The target was a predicted SnoaL-like aldol condensation-catalyzing enzyme from Streptomyces.

Target sequence: MSSHQVHFVSEYLETVWNQGQTDLADKYLAADLIQHNPNLPDGREPLVEFIKGFRKQLPDARFEIKRAASSGELVFVHTHFRATATDRGSVVVEIFRLEGGLIVEHWDVRDEIPETTVSGHDVV

Starting minibinder sequence: MIPVYNENGKLVLEIYDDFSYEEIKVEYKDGETYVKFYEKYFIIEIIFDKDGKFIKAKILRRKR

The two are predicted to dock like this:
Amino acid sequence: MSSHQVHFVSEYLETVWNQGQTDLADKYLAADLIQHNPNLPDGREPLVEFIKGFRKQLPDARFEIKRAASSGELVFVHTHFRATATDRGSVVVEIFRLEGGLIVEHWDVRDEIPETTVSGHDVV
Amino acid sequence: MIPVYNENGKLVLEIYDDFSYEEIKVEYKDGETYVKFYEKYFIIEIIFDKDGKFIKAKILRRKR
Repeated sequence: MSSHQVHFVSEYLETVWNQGQTDLADKYLAADLIQHNPNLPDGREPLVEFIKGFRKQLPDARFEIKRAASSGELVFVHTHFRATATDRGSVVVEIFRLEGGLIVEHWDVRDEIPETTVSGHDVV
Repeated sequence: MIPVYNENGKLVLEIYDDFSYEEIKVEYKDGETYVKFYEKYFIIEIIFDKDGKFIKAKILRRKR
């Protein structure tokens, strides 16, 4: 695994998700992509249709890439997802398996950024 | 790039773009390796088994 794979995945998130250039999805995604997020479909074509709807509903949504790591075929990307510019958003860890230069499998975990700290002070 | 090794010396994770974090800790428990990224409000945890294979990732709310 190399930094090329991290760059490839980061480019995917920016191009297809953030910019909505779904016509470029076949550059990044295997046709039979395996999906582990219960709200997303298996396969590139169904995912592209989901992304089109997502961009229509949330045209200002953005995944801000914070950091990345790799382990073998896996790439981990820590993102801050915001539905709008003023949204407090969510912490998301995106996990991609790469094979043959394409994303073949995806997982994620997420949590919403809290309104208050452990100390009880207001975040806003 | 920051390499992370398990307790047997096997490379388990390579960390890129590592600015904007408070701390990275590596802990070992029952042969597993826990790589913990401390942020302002949360901890990101990536866990590997005794053979260096990825198990799961977690997000934990931070106790301060």

Every structure and effect on binding described here came from a prediction model, with nothing measured at the bench.

I46V/F48M, within the binder's fifth strand, was predicted to strongly disfavor binding relative to the starting design, which remained the template. I46 had rested on target F76 and F48 on target S71, and the mutant could not be placed reliably. A shorter aliphatic chain and a missing ring may both have loosened the fit.

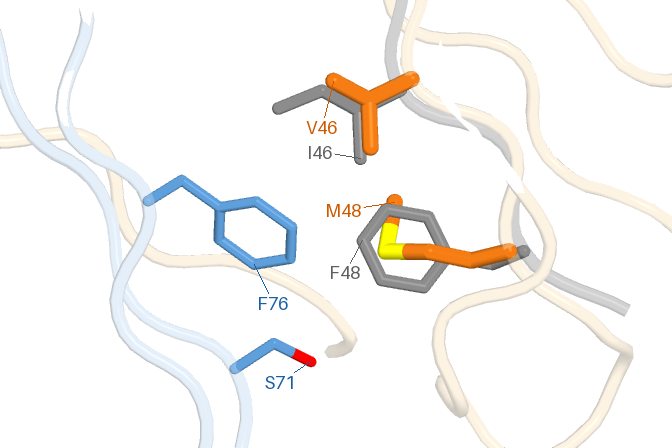
I46V/F48M overlaid on the template's pose near target S71 and F76, with old side chains gray, new ones orange and target residues blue. These views use one predicted model apiece and draw its polar contacts as dashes; the text follows the consensus of the predictions, so the two can differ.

The L13E/I44V/I59L change seemed to hurt predicted binding badly, leaving no trustworthy pose. The original residues had covered a largely hydrophobic surface, including target A69, F76, V91 and V93. Putting a carboxylate beside F76 was a plausible culprit, though the swaps were not separated.

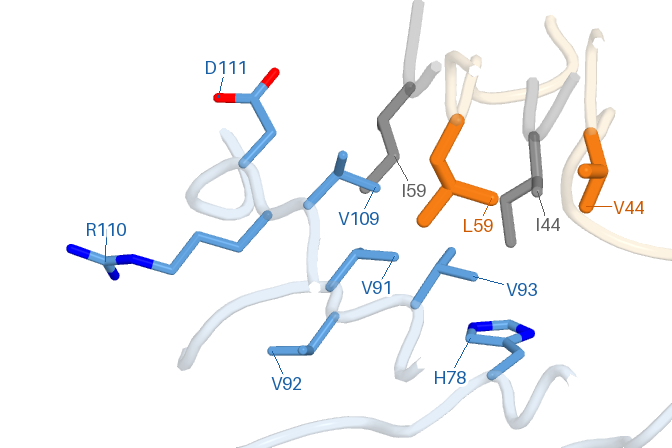
I44V/I59L overlaid on the template's pose near target H78, V91, V93 and V109.

Next came the binder carrying Y16V/Y21T, predicted to outperform the template. V16 kept the backbone hydrogen bond to target A68 and added S2 to its contacts with target S3 and V6, while binder D17 gained a backbone bond to A68. T21 lost a marginal contact with target R67. Valine's preference for strands may have helped the pairing, and this mutant became the template.

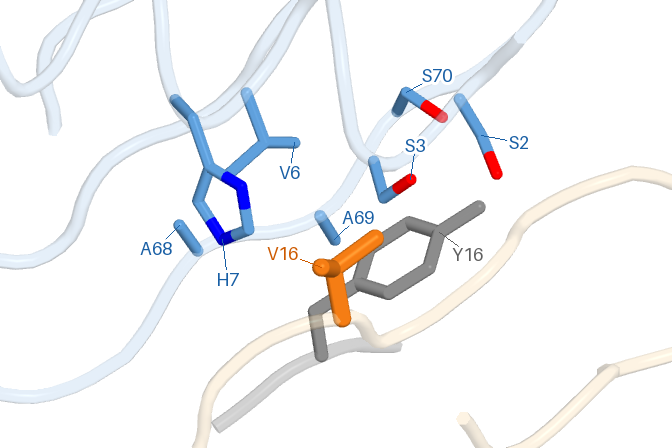
Y16V beside target S2, S3, V6 and A68.

F42E/R61F had a neutral influence on predicted binding and was not kept. E42 still touched target V91 and hydrogen-bonded to H78 and H80. F61 traded a salt bridge with target D111 for packing that reached I113, P114 and V123, so gains and losses perhaps cancelled.

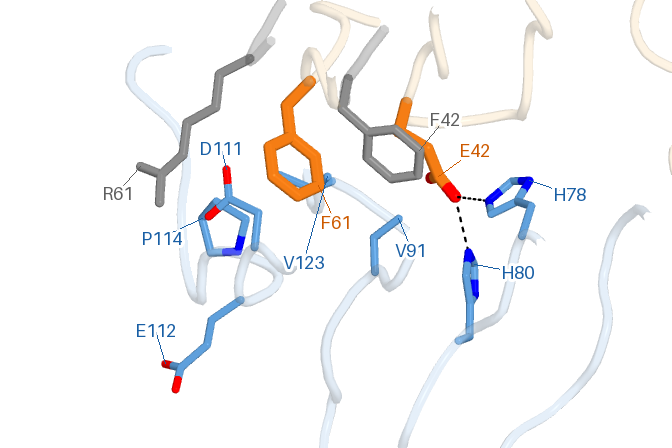
F42E/R61F among target H78, H80, D111 and P114.

The D18Y/F19I/F37A change was computed to do considerable harm. Binder D18 had formed a salt bridge with target R67, and F37 had lain against the same arginine. Both contacts vanished as Y18 turned toward target V6, S10 and I65, although I19 retained its backbone bond to K66. Uncovering R67 was probably costly.

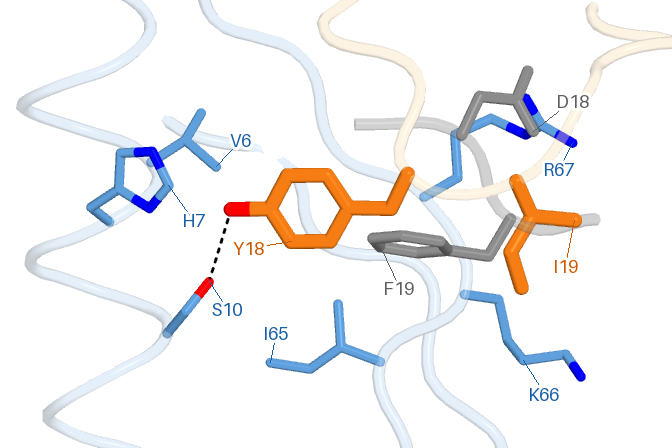
D18Y/F19I near target V6, S10, I65, K66 and R67.

The mutant carrying D17K/F19R/F42K fell far short of the template in predicted binding and found no dependable pose. The old residues had met target H7, A68, K66 and V91. Added positive charge was likely unwelcome near target K66 and R67.

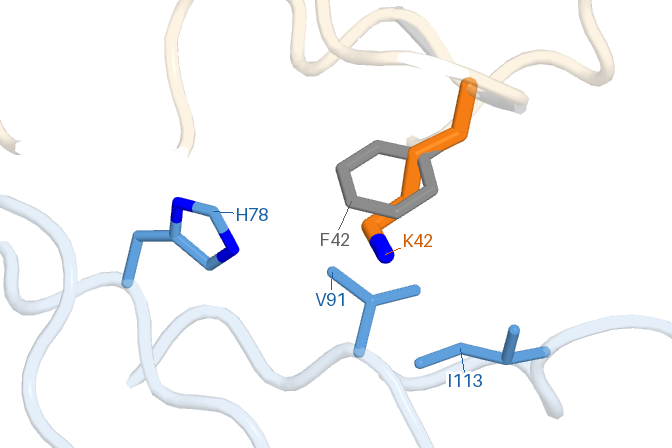
F42K overlaid on the template's pose near target H78, V91 and I113.

D17T/F48Y, within the binding region, was predicted to weaken binding sharply. T17 lost the aspartate's hydrogen bonds to target H7 and A68, while Y48 stayed against target S71 and added a hydrogen bond to it. That bond evidently did not compensate, but neither swap could be blamed alone.

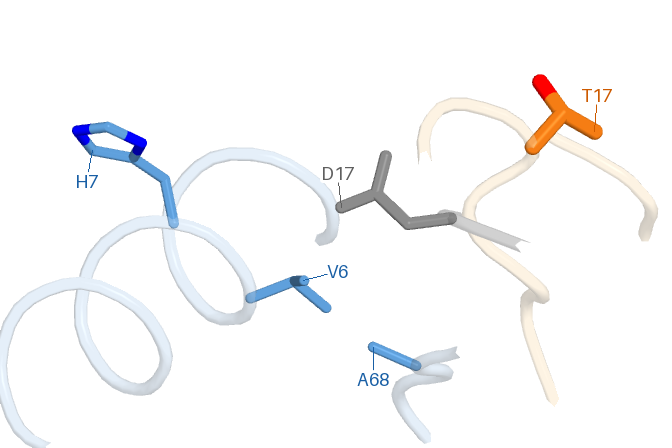
D17T beside target V6, H7 and A68.

The S20Q/E22W/R61A change looked very damaging in the model. Q20 remained peripheral and W22 settled on target R67 and A68, but A61 lost the salt bridge to target D111. Binder V16 also left target S2 and S3, and D17 lost its backbone bond to A68, suggesting that the indole displaced the strand.

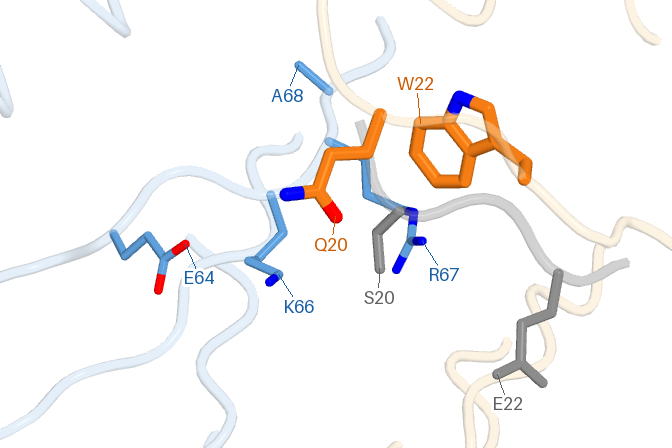
S20Q/E22W near target K66, R67 and A68, with the old binder overlaid on the new pose.

With K40E/K58R, the binder was predicted to bind better than the template, and replaced it. Neither position held a lasting contact with the target before or after, so the contacts did not explain the gain.

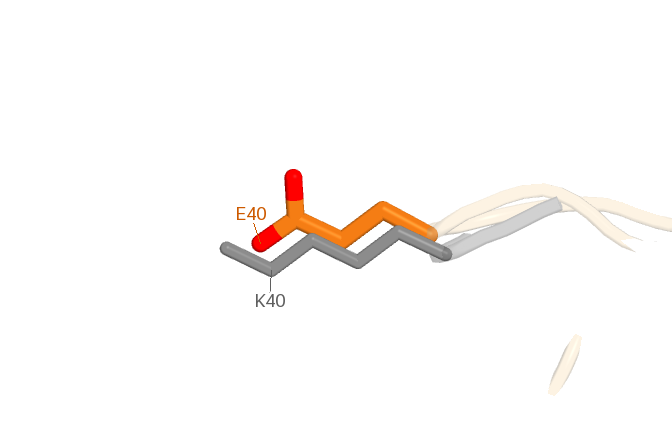
K40E, with no target residue close enough to draw.

E14W/D18S, in the binder's second strand, strongly disfavored modelled binding. W14 preserved the backbone bond to target S70 but lost the hydrogen bond to S2. S18, short and uncharged, gave up the salt bridge to target R67, again hinting that the aspartate mattered.

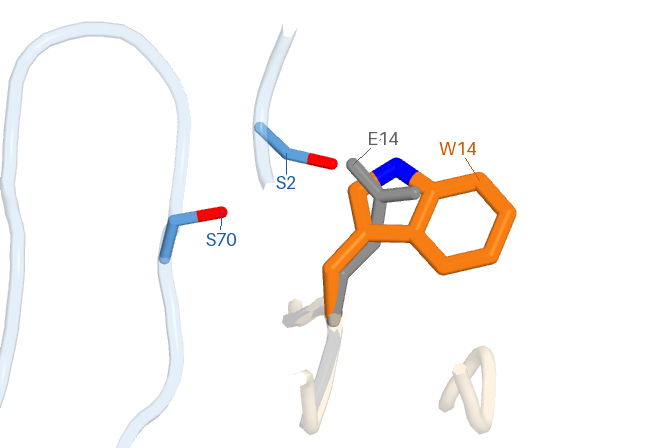
E14W beside target S2 and S70.

The L13M/V16Y change seemed to hurt predicted binding. M13 touched target A69 and F76 as leucine had, and Y16 added a hydrogen bond to the backbone of target S3. However, binder D17 lost its bonds to target H7 and A68, consistent with the neighboring tyrosine disturbing strand pairing.

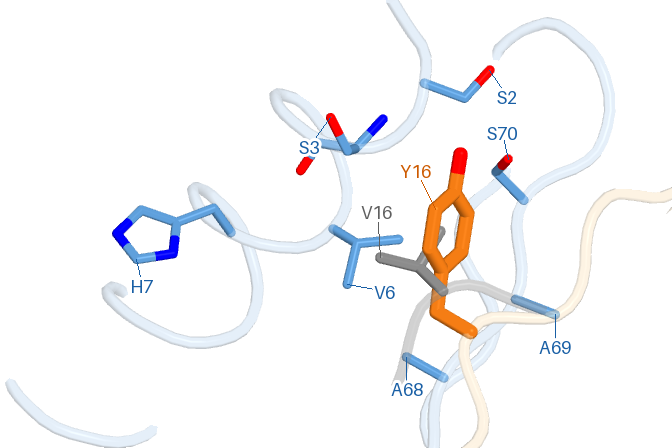
V16Y against target S2, S3, V6 and A68.

The binder bearing V12S/L13F/I59E was computed to underperform the template by a wide margin. It adopted a different pose, with positions 12 and 13 releasing target S71, A69 and F76. E59 left target V91, V93 and V109 for N39, F50 and a salt bridge with R110, perhaps because a charge was poorly suited to those valines.

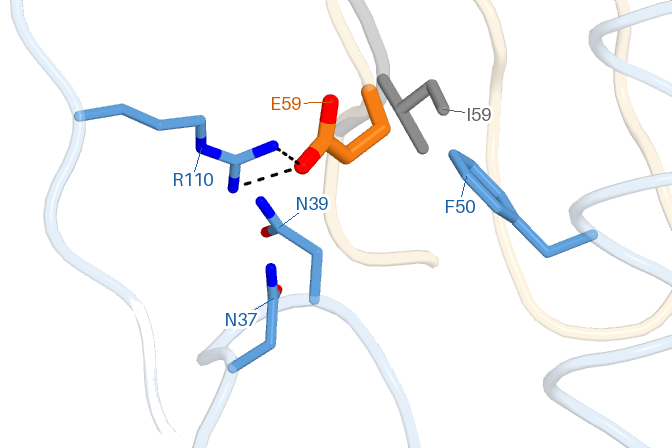
I59E near target N39, F50 and R110, with the old binder overlaid on the new pose.

D17T/E22R/E39D was predicted to favor binding and became the template. T17 kept the backbone bond to target A68 and packed against that residue. Binder R22 and Y38 gained backbone hydrogen bonds with target R67, while D39 exchanged the R67 salt bridge for a hydrogen bond to target H78. Since D17T had fared badly alongside F48Y, the accompanying swaps apparently mattered.

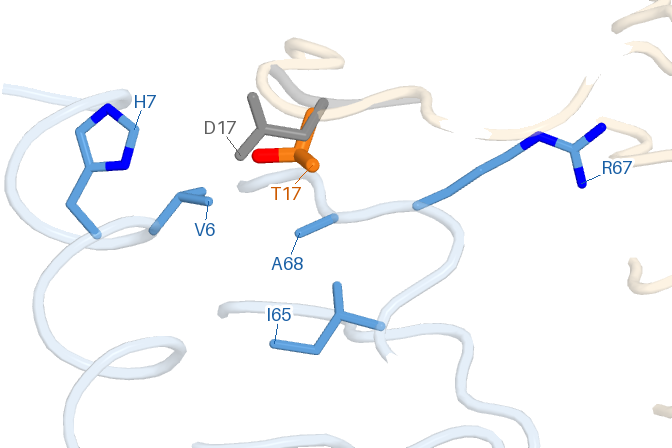
D17T near target H7, R67 and A68.

The E14T/D18E change appeared to cost a great deal of predicted affinity. T14 lost the hydrogen bond to target S2, and E18 abandoned target R67 for H7. Binder F19 also lost its backbone bond to target K66. Charge alone may therefore have been insufficient at position 18, with length also counting.

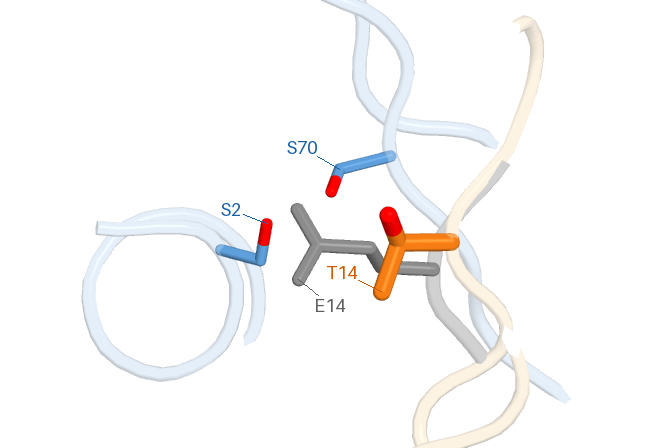
E14T beside target S2 and S70.

Then came the binder carrying I24L/F37Q, which lagged far behind the template in modelled binding and gave no credible pose. Both original side chains had leaned on target R67. Altered branching and a polar amide may have spoiled the nonpolar support for that arginine.

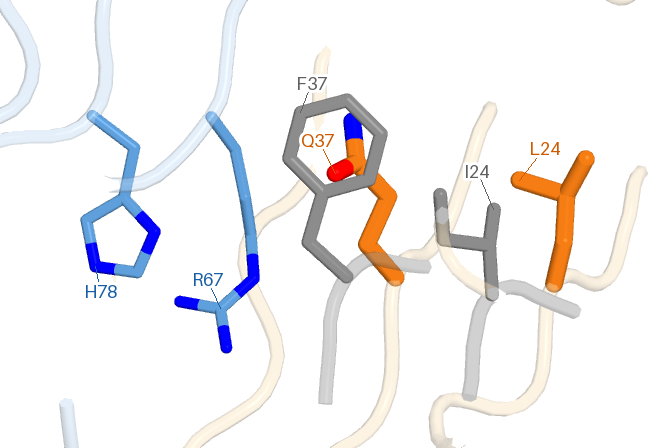
I24L/F37Q near target R67 and H78.

F54W/A57E was predicted to weigh heavily against binding. W54 retained target L74, F76 and I95 and reached W107. Where alanine had only grazed target V93, I95 and V109, E57 pressed on V93 and hydrogen-bonded to H78. Meanwhile, binder T17 lost its packing on target A68 and Y38 its bond to R67. Extra bulk or a partly buried charge may have outweighed the new contacts.

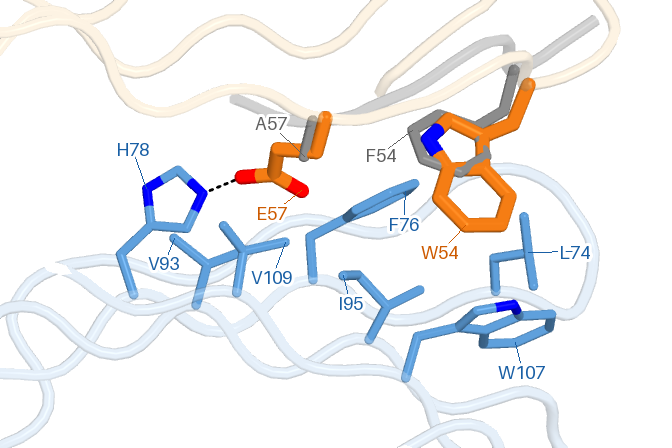
F54W/A57E among target F76, H78, V93, I95 and W107.

The F42L/F54D/A57E change seemed severely harmful in the prediction, and no reliable complex emerged. F42 had covered target V91, D111 and I113, while F54 and A57 had faced the hydrophobic patch around target I95. Carboxylates there would probably have shed water for little return.

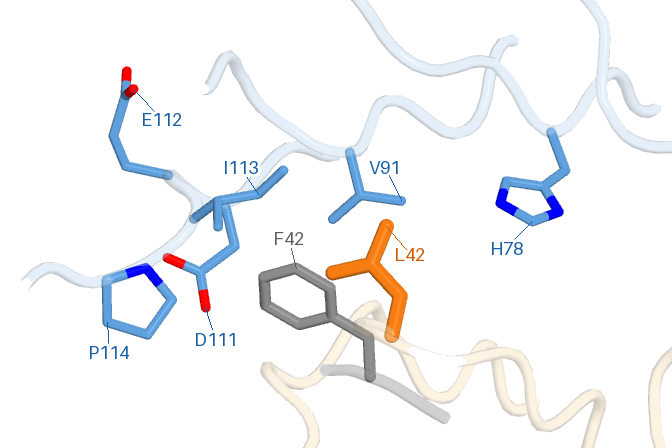
F42L overlaid on the template's pose near target V91, D111 and I113.

The mutant with V16L/R22Y/I44L was expected to bind far less well than the template. Both leucines kept their predecessors' partners, and Y22 replaced a backbone hydrogen bond to target R67 with packing. Binder T17 lost its hold on target A68, so disrupted strand pairing was a possible cause.

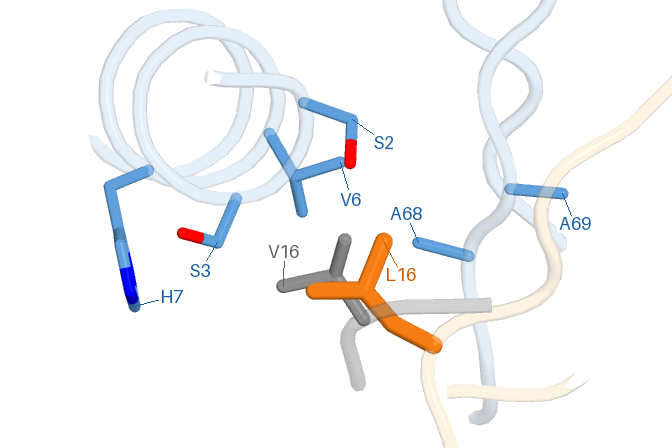
V16L beside target S3, V6 and A68.

I15M/I44N, within the binding region, strongly disfavored predicted binding and left the pose uncertain. I15 had sat on target A69, and I44 on target H78, V91 and V93. Both swaps removed strand-favoring isoleucines, and asparagine probably suited the valines poorly.

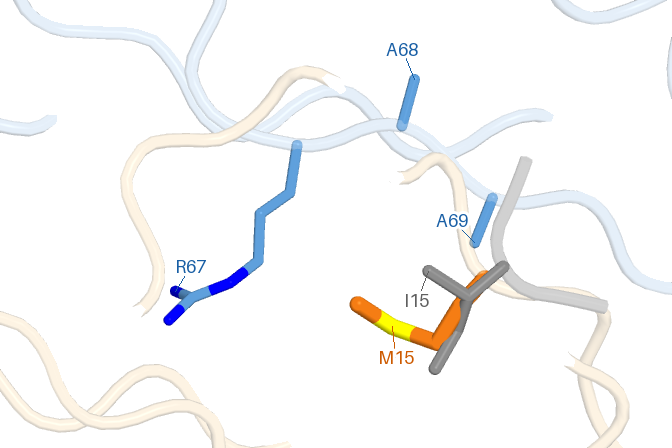
I15M overlaid on the template's pose near target R67, A68 and A69.

The best design overall carried Y16V/D17T/Y21T/E22R/E39D/K40E/K58R. It had a confidently modelled interface and was predicted to bind far better than the starting design.

Final sequence: MIPVYNENGKLVLEIVTDFSTREIKVEYKDGETYVKFYDEYFIIEIIFDKDGKFIKARILRRKR

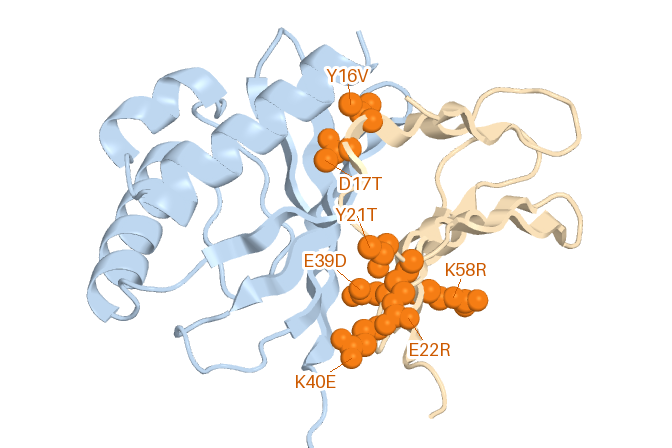
The final complex, with the target pale blue, the binder pale orange and side chains that differ from the start as orange spheres.

The predictions favored a binder that paired its backbone with target S70, A68 and K66 through positions 14, 16, 17 and 19. Compact, beta-branched residues suited 16 and 17 in the best design, and glutamate at 14 supplied a hydrogen bond to target S2. Target R67 was best served by aspartate at binder 18, nonpolar support from I24 and F37, and hydrogen bonds from positions 20, 22 and 38.

Across target L74, F76, V91, V93, I95 and V109, the preference was for hydrophobic side chains, supplied by binder L13, F42, I44, I46, F54 and I59. Binder positions 42 and 61 allowed some latitude when swapped together. Most swaps were tested only in groups, so individual preferences remained inferences, but the predictions argued against polar or acidic residues in the middle of that patch, clustered positive charge near target K66 and R67, larger residues at binder 16, and any new contact gained at the expense of strand pairing.